An aspartate sat on a helix of the target, a bacterial MarR family transcriptional regulator, placing a negative charge right beside a patch of leucines and alanines. The binder facing this site was a nanobody.

Target sequence: MKSLRLKRVYEAPGPDDGTRILVDRLWPRGIAKEKARIDLWLREIAPSDALRKRFHGKPEEWEAFCEAYAGELEGEAAQAAAGELLDRLAQGPVTLLFAARDERRNNAVALRAWLKRRGGGSPG

Starting nanobody: QLQLVESGGGLVQAGGSMRLSCAASGTISDTYVGWHRQAPGKQRELVARIFGGRTYYDDSVKGRFTISRDNTKNTVYLQMNSLKVEDTAVYYCAALVFEDDGQLYWGQGTQVTVSS

Modelled complex:
Amino acid sequence: MKSLRLKRVYEAPGPDDGTRILVDRLWPRGIAKEKARIDLWLREIAPSDALRKRFHGKPEEWEAFCEAYAGELEGEAAQAAAGELLDRLAQGPVTLLFAARDERRNNAVALRAWLKRRGGGSPG
Amino acid sequence: QLQLVESGGGLVQAGGSMRLSCAASGTISDTYVGWHRQAPGKQRELVARIFGGRTYYDDSVKGRFTISRDNTKNTVYLQMNSLKVEDTAVYYCAALVFEDDGQLYWGQGTQVTVSS
């Protein structure tokens, strides 16, 4: 998706990142806040500690993680955070930042997939 | 391609009310939809939006404007009460559709003029 990008928080910021939004519950280790270039920290959209701990180190359970996370995203706080994220996306490019080493199977990937299903128009 | 058509604008006296409509050519039931306005010489600004049954309002219109959606008509409304001269602007409807790579679709706008 050209307007909603994903990037590891440890990669250098780029000029095309737009609004940089951290979607992890915990602040990333080794990044000083004054140097981070993080425009918004949406903790309430991140997976719960319980969900993170349940699926840590279990890449074979990716689909189960995505389902459980989608359930958490239906909660009131997560929905409000999703609205804030989309407000920024309506104004310009957004980059979702995450700390996980696995760039294919992480909470940012799951979140973008959920937004696509939720925010897309129905096929005719 | 999604098309959006605004209607309901016109001339109204300060303190009056007006309802704008944004009709979509396709399904927008779960789509992020917002109303924006652009006053002469100013940048376009977000006024209100609806997503997942949740709404947001700019502070300048909170308590006076209400956004709502009728999914059976693929239409989003902006009810504007207690209008002020400062609300004079062209009002645009916009929808964010992720199936088109998160593309923002705009209507052509409808003029709202509030006279004192």

That aspartate was Asp87, and it began with a salt bridge to binder Arg49 and a hydrogen bond to binder Tyr32. Numbering ran sequentially along each chain, not by an antibody scheme. Every structure and outcome here was computed, and none was measured in an assay. Each design was built on the best one so far, called the baseline, and compared with it.

## Design 1

In the p.Asp30Thr + p.Arg49Tyr + p.Phe98Glu variant, the predicted interaction with the target was greatly weakened. No reliable binding arrangement emerged. Binder Asp30 had only grazed the target, but Arg49 had paired with target Asp87, and Phe98 had rested among target Leu4, Leu86, Leu89 and Leu115. Losing the salt bridge and bringing a charge toward leucines were both plausible costs.

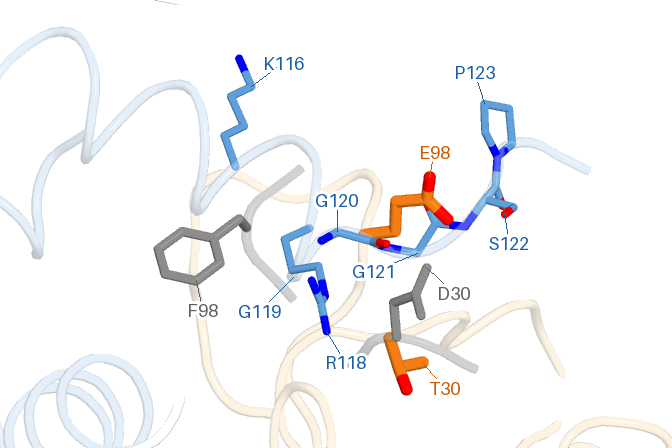
Edits p.Phe98Glu + p.Asp30Thr on the baseline pose, with old side chains gray, new ones orange and target residues, including Lys116 and Arg118, blue. The close-ups each come from a single predicted structure, whose polar contacts are dashed; the text counts only contacts that most of the models share.

## Design 2

With p.Thr27Ile, the baseline was roughly matched as a predicted binder. In CDR1, isoleucine lay against target Ser122 as threonine had, and added a hydrogen bond between the backbones. That bond, near the target's chain end, brought no evident advantage, and the edit was dropped.

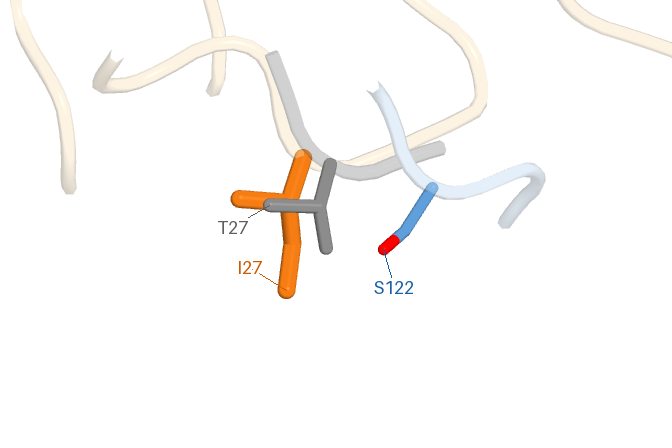
Edit p.Thr27Ile beside target Ser122.

## Design 3

The edit p.Tyr56Phe left the modelled hold on the target about as it was. Without its hydroxyl, this CDR2 residue no longer brushed target Asp87, and binder Arg49 lost its packing against that aspartate. The hydroxyl appeared dispensable, but the baseline kept tyrosine.

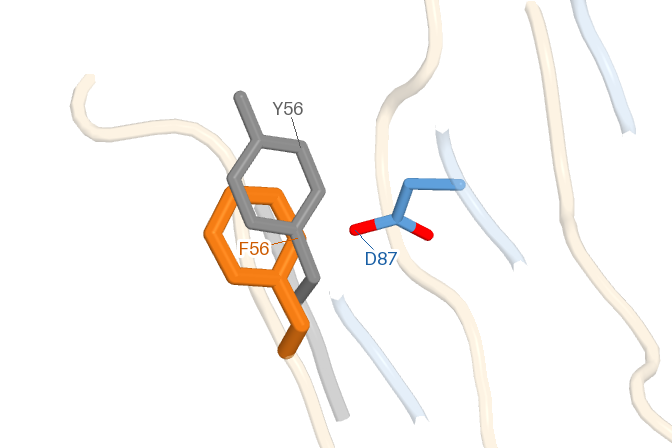
Edit p.Tyr56Phe with target Asp87.

## Design 4

In the p.Phe98Ala variant, the predicted interaction was strengthened. This CDR3 position gave up the target's leucines, stayed against target Lys116 and Gly119, and gained a backbone-to-backbone hydrogen bond with Gly119. Binder Thr31 also settled against that glycine. Removing the ring probably let the two backbones approach more closely, and this design became the baseline.

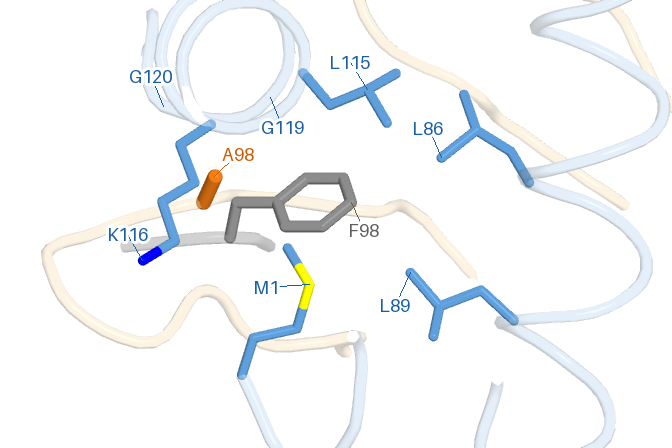
Edit p.Phe98Ala among target Leu86, Leu89, Leu115, Lys116 and Gly119.

## Design 5

Against p.Arg49Tyr + p.Phe51Arg, the baseline remained by far the better predicted binder. The variant could not be placed with confidence. In CDR2, tyrosine could not reproduce the salt bridge to target Asp87, while the new arginine replaced a ring that had lain on nonpolar target Ala82 and Leu86. Keeping a positive charge somewhere in the loop was apparently not enough.

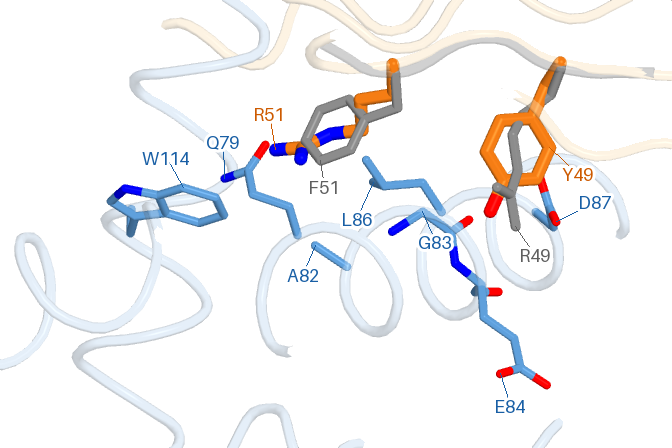
Edits p.Phe51Arg + p.Arg49Tyr on the baseline pose, with target Ala82, Leu86 and Asp87.

## Design 6

The combination p.Arg49Lys + p.Ala98Pro + p.Gly102Ala left the predicted hold much looser, with no dependable pose. Lysine kept the charge facing target Asp87 but lacked arginine's broad hydrogen-bonding tip. Proline removed a backbone NH where binder Ala98 had bonded to target Gly119, and replacing Gly102 restricted CDR3 further. Any of these could have contributed.

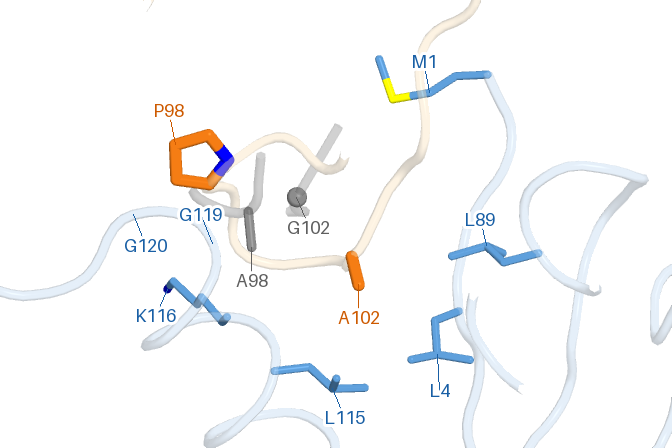
Edits p.Ala98Pro + p.Gly102Ala near target Met1, Lys116 and Gly119.

## Design 7

In the p.Phe51Val + p.Ala98His + p.Asp101Tyr variant, the computed interaction was severely weakened, and its geometry was uncertain. Valine offered less surface to target Ala82 and Leu86, histidine restored bulk beside target Gly119, and tyrosine replaced a residue whose backbone had bonded to target Met1. Their effects could not be separated.

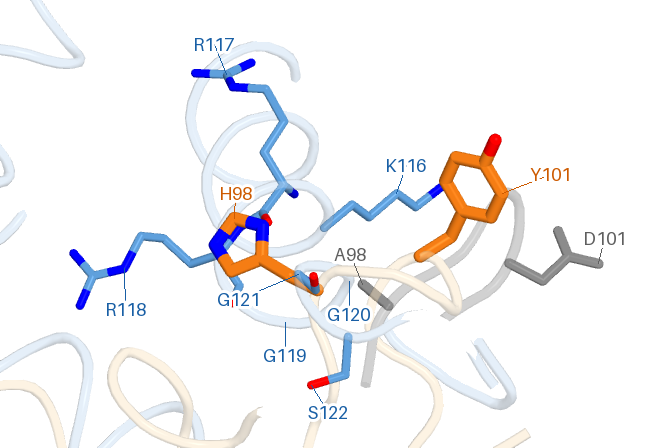
Edits p.Asp101Tyr + p.Ala98His on the baseline pose, alongside target Lys116 through Ser122.

## Design 8

Compared with p.Thr31Tyr + p.Arg49Gln + p.Arg54Lys, the baseline was expected to bind far better. No trustworthy complex formed in the model. Binder Arg49 and Arg54 had made salt bridges with target Asp87 and Glu76, respectively. Glutamine removed the first charge and lysine shortened the reach of the second, while tyrosine may have crowded target Gly119.

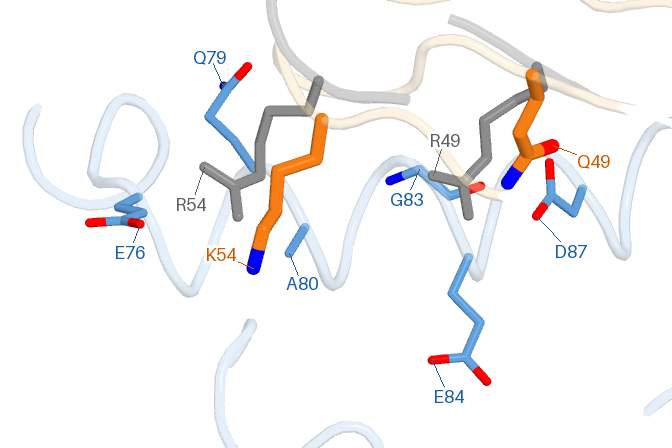
Edits p.Arg49Gln + p.Arg54Lys on the baseline pose, with target Glu76, Glu84 and Asp87.

## Design 9

On its own, p.Tyr32Val left the predicted hold far looser and the binder without a convincing position. In CDR1, tyrosine had leaned on target Leu86 and Asp87 while hydrogen-bonding to the latter. Valine had neither the reach nor the hydroxyl, which suggested that a long side chain with a polar tip suited this boundary between greasy and charged surface.

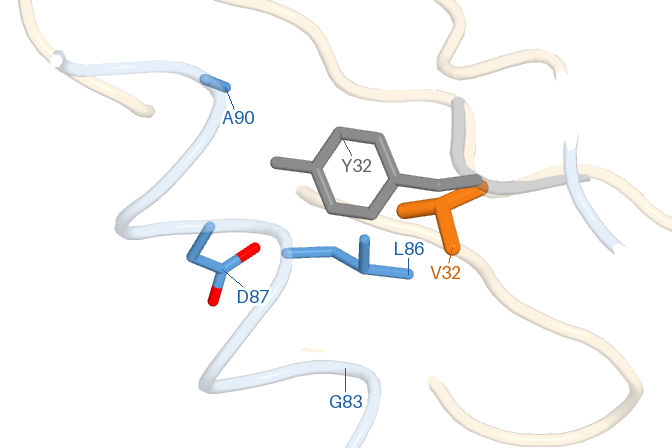
Edit p.Tyr32Val on the baseline pose, facing target Leu86, Asp87 and Ala90.

## Design 10

In the p.Asp101Glu variant, the predicted interaction was essentially preserved. Both versions of this CDR3 residue bonded to target Met1 backbone to backbone, so lengthening the side chain presumably mattered little. The baseline retained aspartate.

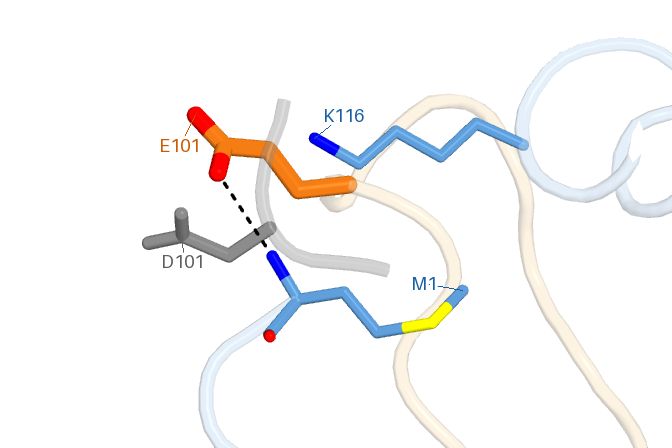
Edit p.Asp101Glu near target Met1 and Lys116.

## Design 11

After p.Tyr56Gln, the baseline stood as much the better predicted binder. Glutamine made no lasting target contact, and the pose shifted. Binder Tyr32 lost its hydrogen bond and packing with target Asp87, and binder Thr31 left target Gly119. Since phenylalanine had been tolerated, the ring at position 56 probably supported the interface indirectly.

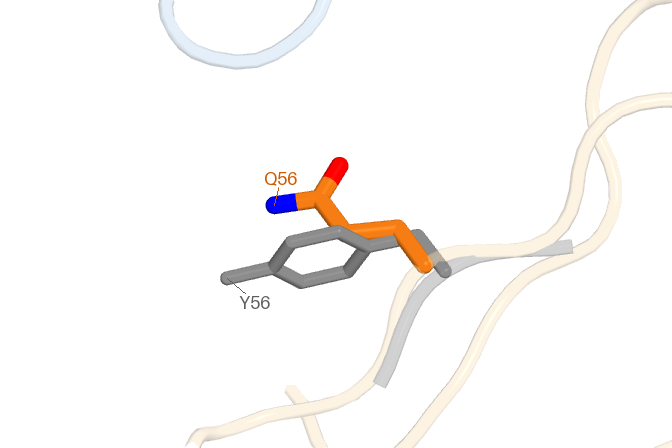
Edit p.Tyr56Gln, with the old binder laid onto the new pose and no target residue near enough to draw.

## Design 12

The pair p.Tyr32Glu + p.Ala98Pro left the modelled hold much looser, and no credible arrangement was found. Glutamate swapped a hydrogen-bond partner of target Asp87 for a like charge, inviting repulsion. Proline may also have disturbed the backbone pairing with target Gly119.

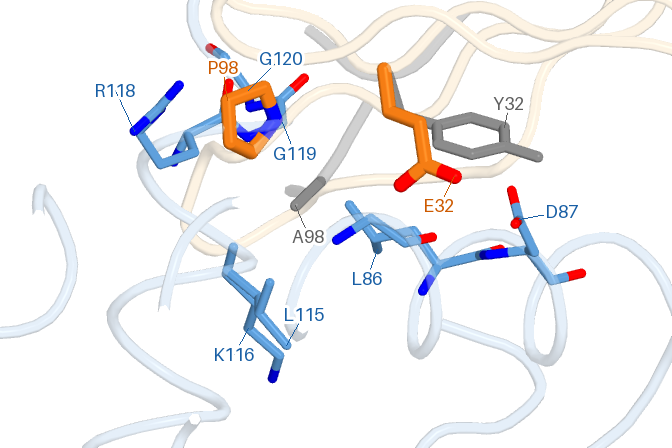
Edits p.Tyr32Glu + p.Ala98Pro on the baseline pose, with target Leu86, Asp87 and Gly119.

## Design 13

In the p.Tyr56Glu variant, the predicted interaction was sharply weakened, leaving the pose unresolved. Binder Tyr56 had made only glancing contact with target Asp87. Charge repulsion was possible, but neutral glutamine had also fared badly, so loss of the ring was the likelier shared cause.

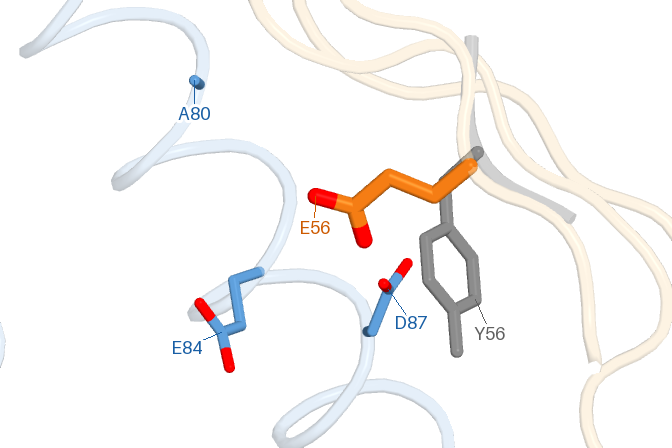
Edit p.Tyr56Glu on the baseline pose, with target Ala80, Glu84 and Asp87.

## Design 14

Set against p.Tyr32Phe + p.Leu96Gly + p.Ala98Val, the baseline was predicted to bind far better. The variant's placement was unreliable. Phenylalanine lacked the hydroxyl for target Asp87, glycine removed the CDR3 side chain resting on target Leu86, and valine added branching near target Gly119. No single edit could be blamed.

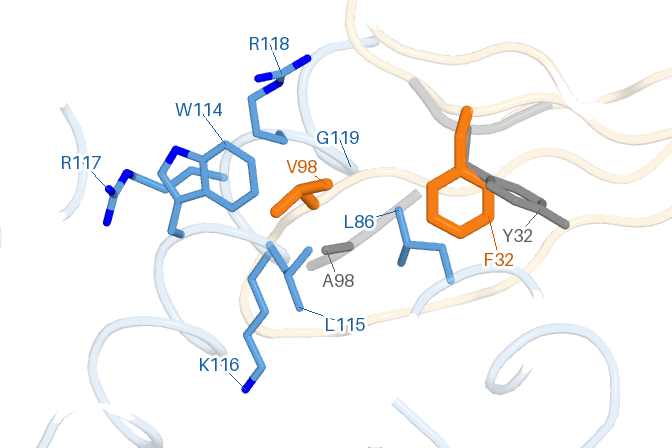
Edits p.Ala98Val + p.Tyr32Phe on the baseline pose, with target Leu86, Lys116 and Gly119.

## Design 15

The combination p.Phe51Leu + p.Asp100Ile + p.Gly102Leu left the predicted hold tighter. Binder Gly102 had only skimmed target Met1, whereas leucine nestled against target Leu115 and Lys116. Binder Leu51 met target Ala82 and Leu86 more lightly than the ring had, position 100 still made no persistent contact, and binder Thr31 left target Gly119. The added nonpolar contact in CDR3 may have outweighed the losses, though it was not tested alone. All three edits entered the baseline.

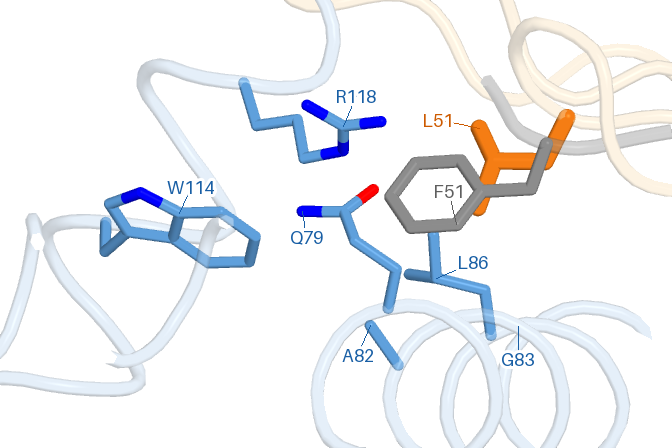
Edit p.Phe51Leu near target Ala82, Gly83 and Leu86.

## Design 16

In the p.Glu99Asp + p.Leu102Val variant, the predicted interaction was strengthened. Valine kept target Leu115 and traded Lys116 for Leu4, while binder Asp99 brushed target Lys116 where glutamate had made no stable contact.

The pose also shifted. Binder Thr27 and Thr31 gained hydrogen bonds to the backbones of target Gly121 and Arg118, respectively, and binder Leu51 settled onto target Ala82. Binder Arg54, Leu96 and Asp101 lost their respective packing against target Gln79, Leu89 and Lys116. The gain may have reflected this overall reseating, and both edits were kept.

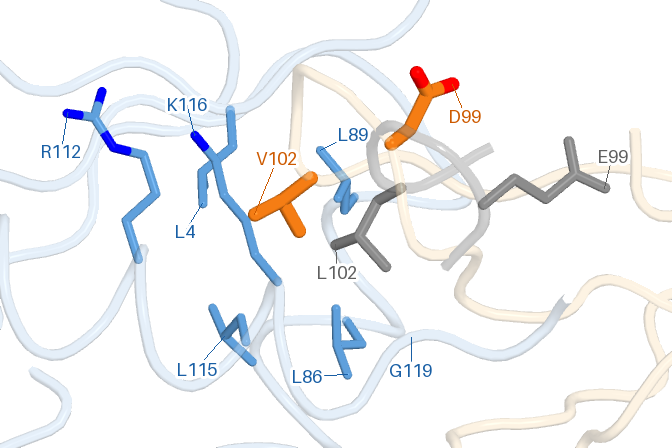
Edits p.Leu102Val + p.Glu99Asp among target Leu4, Leu115 and Lys116.

## What the target favored

Design 16 was the best overall and was predicted to bind far better than the starting nanobody. It carried p.Phe51Leu + p.Phe98Ala + p.Glu99Asp + p.Asp100Ile + p.Gly102Val.

Its sequence: QLQLVESGGGLVQAGGSMRLSCAASGTISDTYVGWHRQAPGKQRELVARILGGRTYYDDSVKGRFTISRDNTKNTVYLQMNSLKVEDTAVYYCAALVADIDVQLYWGQGTQVTVSS

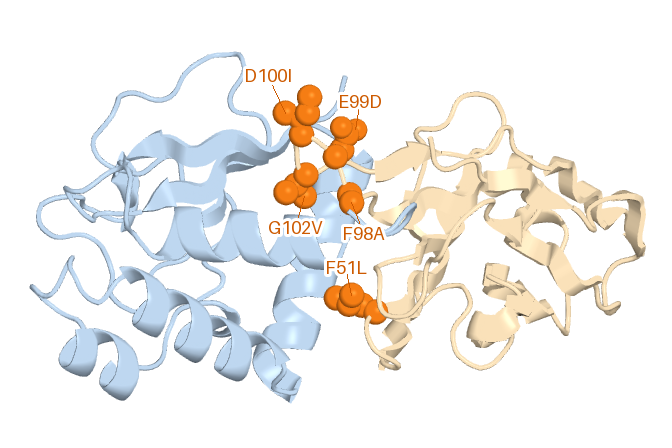
The whole final complex, with the target pale blue, the binder pale orange and side chains differing from the start as orange spheres.

The predictions favored meeting target Asp87 with arginine at binder position 49 and tyrosine at 32, supported by an aromatic ring at 56, while binder Arg54 paired with target Glu76. Aliphatic binder residues covered the nonpolar surface, with Leu51 on target Ala82, Leu96 on target Leu86, and Val102 on target Leu4 and Leu115. A small alanine at binder position 98 suited the target's glycine-rich tail, whose backbone offered hydrogen bonds to CDR1 and CDR3.

The clearest things to avoid in the binder were valine at 32 and loss of the ring at 56. Replacing Arg49 or putting proline at 98 also accompanied large predicted losses every time, although always alongside other edits.